The target is an HPt domain-containing protein from Desulfatirhabdium butyrativorans.

Target sequence: MDFKTIAGNLGLDEEDIVEVAQLFIQTAPGELEKLAQAQRNMDAKLAAEAAHSIKGSSSTLGLDETAKLAQIVVKQGREKDLEGLKSSLPRLIQELQHTVASLSQQIKDRTG

Starting binder sequence: HLTPEEKAENAKKVIELLKQVDALSKEQFKDYDAAIKAGKPEAVKNQLEIALLMGEKQVEKAEELLDPKEADLVKTMKENYKDLEELKKKV

Here is the predicted structure of the unmutated complex.
Amino acid sequence: MDFKTIAGNLGLDEEDIVEVAQLFIQTAPGELEKLAQAQRNMDAKLAAEAAHSIKGSSSTLGLDETAKLAQIVVKQGREKDLEGLKSSLPRLIQELQHTVASLSQQIKDRTG
Amino acid sequence: HLTPEEKAENAKKVIELLKQVDALSKEQFKDYDAAIKAGKPEAVKNQLEIALLMGEKQVEKAEELLDPKEADLVKTMKENYKDLEELKKKV
């Protein structure tokens, strides 16, 4: 989703969205590391905690696909659904990596 | 150039977007407050930082765009922002 669409959905200017997206990108490596640790250890509690943070942050930016996958992991982690987490954790990791890469590229394109 | 009808339609869209933002902020407060009360303030630290930065920009935009007749919405948005600011102090 590009910054023009994100800004339009939230009633803000693109420059405002860039600033919030930069903070989202800055926090993402820590969340990805927690998800990777949860995947390695099949730690349902850590999965739910990291996914809850991702869901909140992505919801604030209107990143609906990221928020939707994160909510699935939150639910499965809180229910200790380890079988569900085997498929959903890798999907959330990949989605967050893709979102961060997309936002980072768009920031590069705007600056030059 | 926008017609008077197009300007009125755009204003309705902005008000509707800001009401959705306001509703999200209220749900975020409940969620983050619950995590802090459960002894997990670190779990919402990143979410709170991002929500406060966005909320600051959303309040500024509402103050710029909305007529004085929407003052109650702007007031609610400012109250929601301050509530999240208070939660951040607990993190």

Every structure and effect described here comes from computer prediction, and none has been measured.

How would binding shift if the binder took on A to R at position 11, E to A at 16, L to S at 18 and Q to S at 20, all first-helix sites with no steady hold on the target? It would probably strengthen, making this the best design so far. The new residues make no steady contact either, so the interface does not explain the gain.

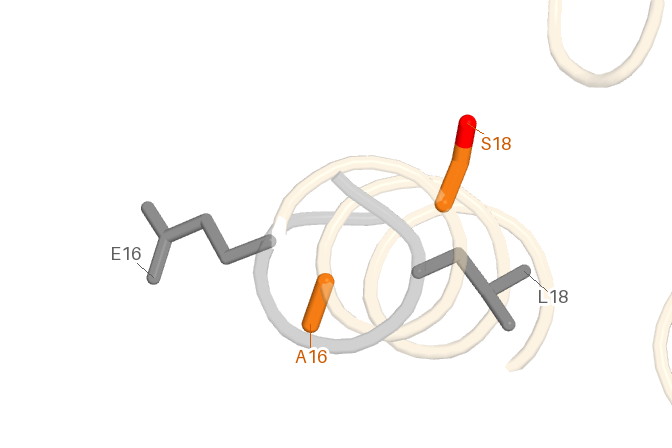
L to S at 18 and E to A at 16, with old side chains gray and new ones orange; target residues, blue in these close-ups, are too distant to appear. Only one of the repeated predictions is pictured each time, with dashes for its possible hydrogen bonds; the discussion ignores those that don't recur across predictions.

Is a variant with M to S at position 54 and K to S at 61 going to bind worse? The binder's M54 nestles among target L10, I17, V20, T60 and L61, while K61 touches L12 and forms a salt bridge with D13. Yes, far worse by prediction. S54 reaches only V20, and S61 hydrogen-bonds to the backbone of G11. Emptying a hydrophobic pocket and losing a charge pair could both be costly.

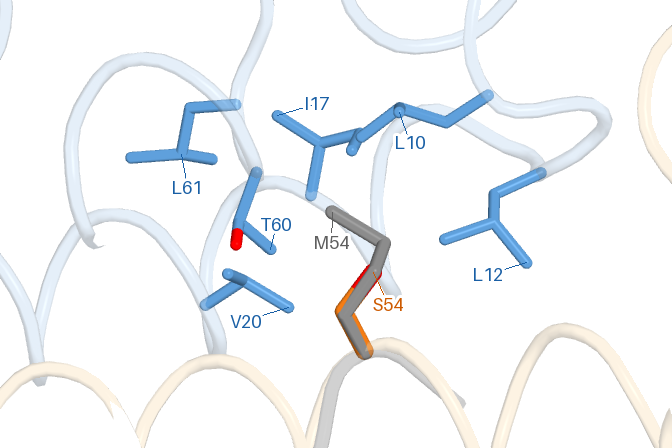
M to S at 54, with target L10, L12, I17, V20, T60 and L61.

Is binding impaired by E to R at position 27, Q to R at 47, I to L at 50 and L to Q at 53? In that order, the old residues pair with target K55; hydrogen-bond to H52 beside S53 and G56; touch L23, F24 and T60; and cover E19, V20 and L23. Yes, the prediction is that it's impaired. R47 keeps the hydrogen bond and L50 gains neighbors, but R27 loses the salt bridge and Q53 only grazes its patch, which may account for the decline.

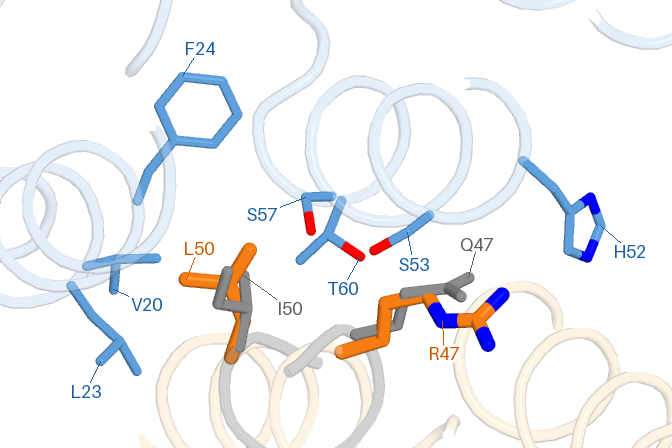
I to L at 50 and Q to R at 47, with target L23, F24, H52, S53 and T60.

What would happen with Q to W at position 58, which rests on target L12, and Y to W at 81, which has no steady partner? Binding would probably not shift, and neither change is kept. W58 lies against L10 and L12 and hydrogen-bonds to the L10 backbone, while W81 stays out of contact. The binder's Q28 and Q47 lose hydrogen bonds, perhaps cancelling any gain.

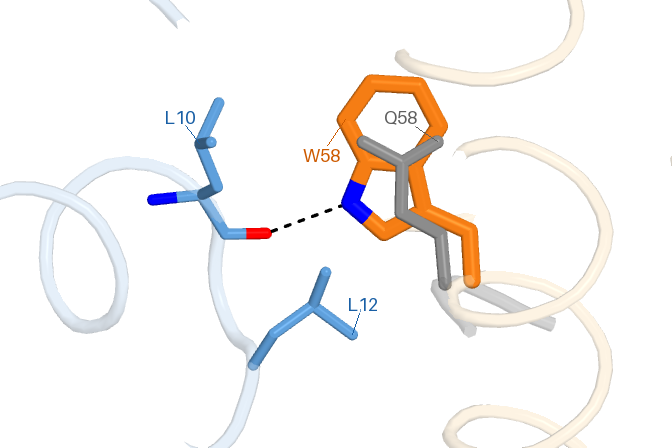
Q to W at 58, with target L10 and L12.

Will the binder do worse with E to P at position 27, D to S at 31, L to Y at 53 and K to F at 57? Its E27 pairs with target K55, D31 hydrogen-bonds to H52, L53 covers the patch around V20, and K57 touches D16 and pairs with E19. Yes, predicted binding is far worse. The binder settles differently, with Y53 against H52 and K55, F57 against T27 and S57, and P27 and S31 out of contact. Lost polar anchors and a proline within a helix plausibly undo the original fit.

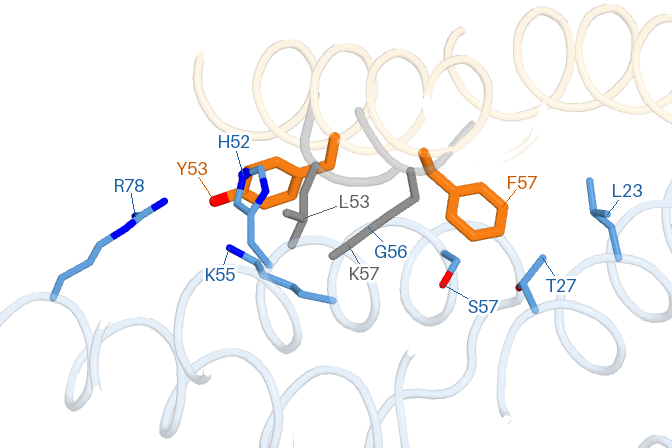
L to Y at 53 and K to F at 57, the old binder laid onto the new pose, with target T27, H52, K55 and S57.

Does binding suffer from L to V at position 17, Q to R at 47, K to Q at 57 and K to V at 61? The binder's L17 brushes target L10, Q47 bonds to H52, and the lysines pair with E19 and D13. Yes, it is predicted to suffer greatly, and no reliable placement emerges. Removing both positive charges facing the target's acidic stretch is one likely cause.

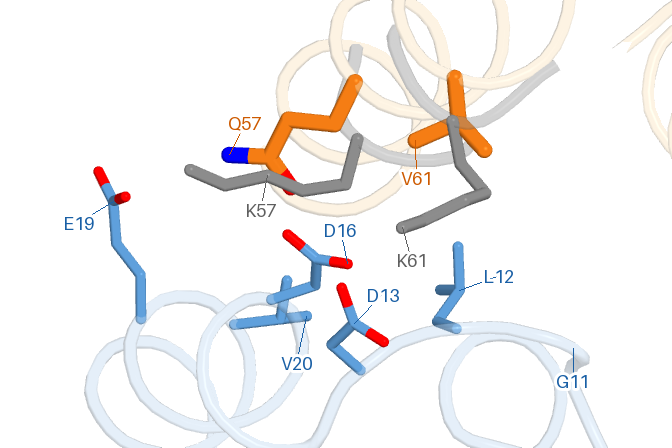
K to Q at 57 and K to V at 61, laid onto the earlier design's pose, with target D13, D16 and E19.

Where would binding go with L to M at position 17, Y to F at 32, E to Y at 49 and A to V at 51? These sites only skim target L10, G56, L23 and T60, respectively. It would likely weaken. M17 now meets G11 and V51 meets T60, while F32 loses touch and Y49 still skims L23. The binder's Q47 lets go of H52, but that alone is an unconvincing explanation, since it also happened in the variant that held level.

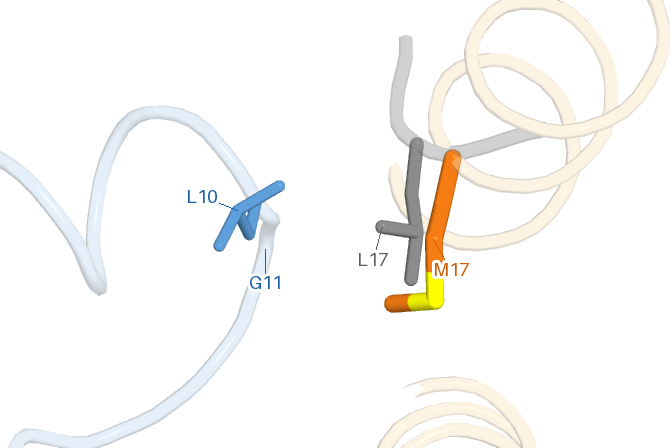
L to M at 17, with target L10 and G11.

Is a variant with L to V at position 24, N to R at 46, I to F at 50 and K to M at 57 going to bind worse? The old residues meet target S59; T27; L23, F24 and T60; and D16 and E19, in turn. Yes, it is expected to be far worse, with no dependable binding arrangement. Phenylalanine may crowd the space at 50, and methionine cannot replace the charge at 57.

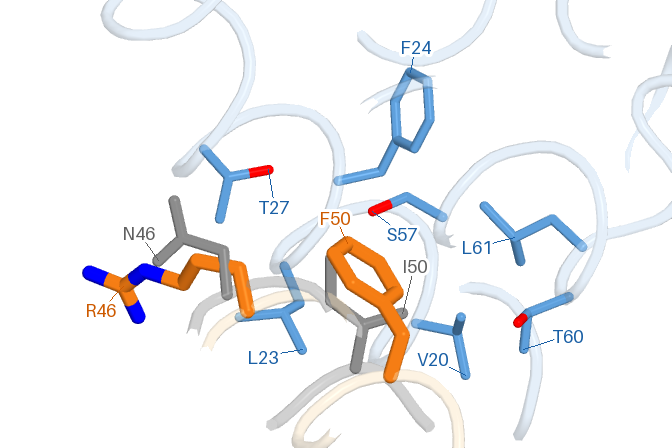
I to F at 50 and N to R at 46, with target L23, F24, T27 and T60.

Is binding harmed by L to D at position 17, N to E at 46, L to S at 53 and Q to M at 58, which respectively border target L10, T27, the V20 patch and L12? Yes, heavily so in the prediction. M58 contacts L10 and L12, but D17 just brushes N9, S53 hardly reaches V20 and L23, and E46 sits near the target's E31. Charge repulsion and lost hydrophobic cover are the likely culprits.

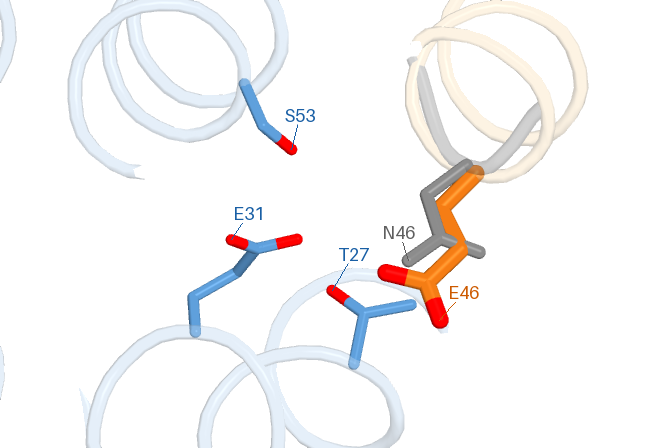
N to E at 46, with target T27, E31 and S53.

How would binding respond to I to K at position 36, I to V at 50, L to V at 52 and Q to W at 58? The binder's I50 touches target L23, F24 and T60, Q58 touches L12, and the other two have no steady partner. It would probably strengthen, and this becomes the best design so far. V50 fits against L23, S57 and T60, W58 again bonds to the L10 backbone, and K36 and V52 remain out of contact. Tryptophan at 58 brought no gain in its earlier pairing, so the other changes may matter, though none is isolated.

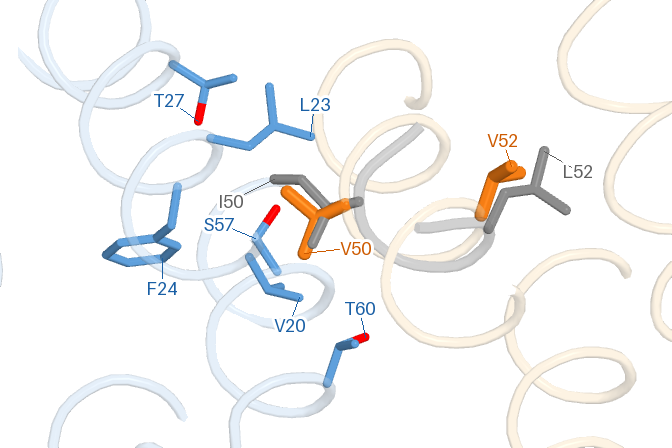
I to V at 50 and L to V at 52, with target L23, F24, S57 and T60.

Will G to I at position 55 and M to H at 77, neither in steady contact with the target, make binding worse? No, it is predicted to be better, and both join the best design so far. Neither new residue gains a partner, although the binder's Q47 regains its hydrogen bond to target H52. Replacing a flexible glycine might steady the binding helix, but that is conjecture.

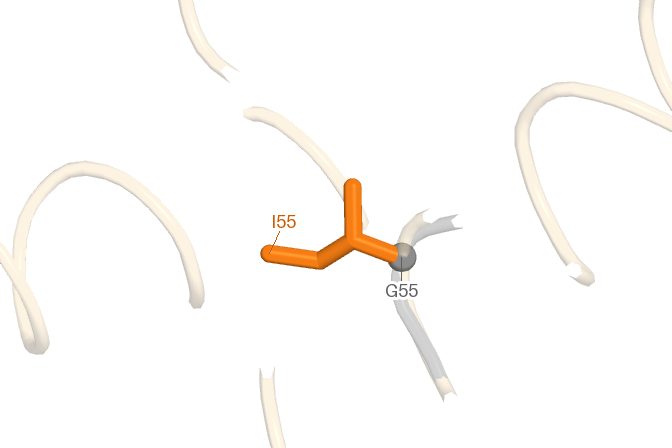
G to I at 55, with no target residue near enough to draw.

Is binding impaired by E to K at position 49, which grazes target L23 and T27, and E to D at 63, which has no steady contact? No, predicted binding is preserved, and the best design so far stands. K49 still grazes L23 and D63 finds no partner. These peripheral sites seem tolerant, even of a charge reversal at 49.

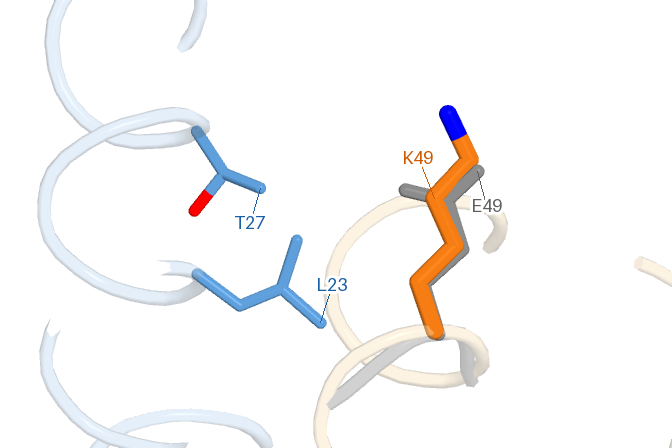
E to K at 49, with target L23 and T27.

How would binding move with L to W at position 17 and Q to A at 47? The binder's L17 skims target L10 and G11, while Q47 bonds to H52 and lies along S53 and G56. It would likely weaken sharply. W17 presses on L10 and G11, and A47 keeps S53 and G56 but cannot make the hydrogen bond. That loss may matter, or the bulky ring may disturb the binder's M54, which loses target L61.

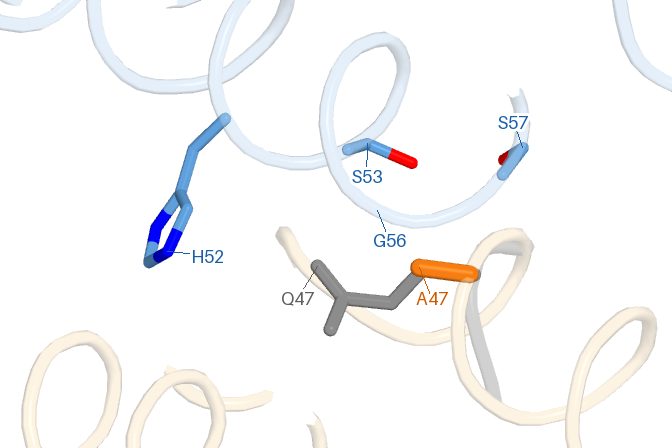
Q to A at 47, with target H52, S53, G56 and S57.

Is a variant with L to V at position 17, A to S at 43, Q to Y at 47 and V to T at 50 going to bind worse? The old residues border target L10 and G11; E49; H52, S53 and G56; and L23, S57 and T60. Yes, the prediction is worse. V17 and S43 make only light contact, Y47 trades the H52 bond for one from its backbone to S53, and T50 retains only S57. Threonine matches valine in size, so its polarity may be the problem, and the binder's M54 also loses much of its pocket.

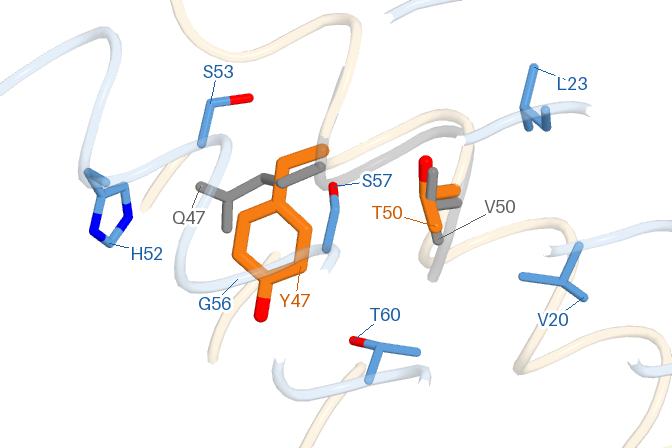
Q to Y at 47 and V to T at 50, with target L23, H52, S53, S57 and T60.

Does binding suffer from E to K at position 49, V to Y at 50, L to N at 53 and K to R at 57? The first three all border target L23, and the binder's K57 pairs with D16 and E19. Yes, severely by prediction, and the binder finds no convincing position. Lysine at 49 was tolerated before, so suspicion falls on the bulk at 50, the polarity at 53 or the reshaped charge at 57.

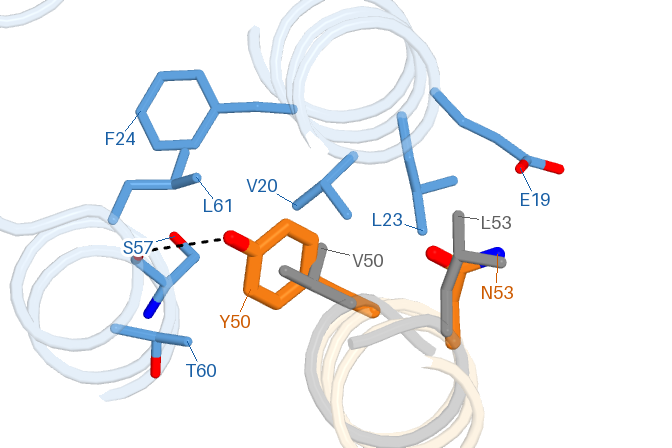
V to Y at 50 and L to N at 53, with target V20, L23, S57 and T60.

What would follow from N to K at position 46, which touches target T27 and hydrogen-bonds to E31, and V to A at 50, which sits among L23, S57 and T60? Binding would likely weaken greatly. K46 keeps T27 but forms no bond with E31, despite their opposite charges, and A50 scarcely reaches its neighbors. An underfilled space and a lost hydrogen bond probably share the blame.

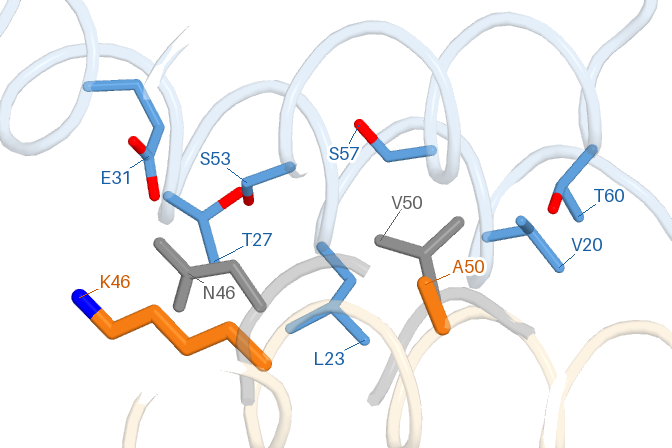
V to A at 50 and N to K at 46, with target L23, T27, E31, S57 and T60.

The best design overall, predicted to bind far better than the start, carries R11, A16, S18, S20, K36, V50, V52, I55, W58 and H77: HLTPEEKAENRKKVIALSKSVDALSKEQFKDYDAAKKAGKPEAVKNQLEVAVLMIEKWVEKAEELLDPKEADLVKTHKENYKDLEELKKKV

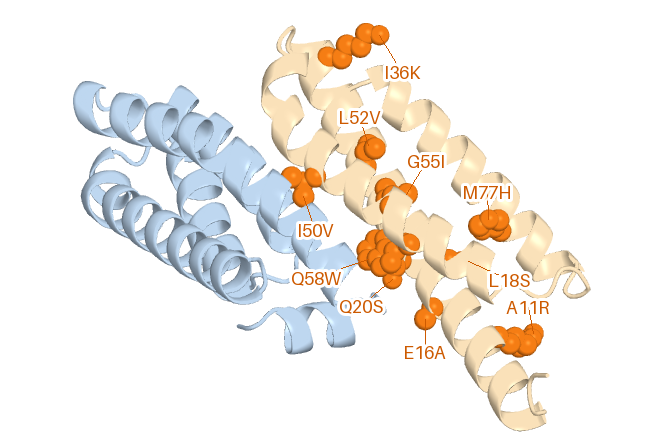
The final complex, target pale blue and binder pale orange, with side chains that differ from the start as orange spheres.

So what does this target want? The predictions favor a binder helix with a hydrophobic center: valine or isoleucine at 50, leucine at 53 and methionine at 54, covering the target's surface around V20, L23, T60 and L61. At one end they favor lysines at 57 and 61 facing target D13, D16 and E19, with room for tryptophan at 58 beside L10 and L12. At the other, they favor asparagine at 46 and glutamine at 47, hydrogen-bonding to target E31 and H52, with the binder's D31 against H52 and K40 paired with target E49.

They disfavor aromatic, tiny or polar residues at 50, polar ones at 53 and 54, charges at 46, and replacing Q47, either of the two lysines, or even the lightly touching L17. Those changes always came in groups, so each preference is an inference. Sites away from the interface also deserve attention, since two of the predicted gains came entirely from residues with no steady target contact.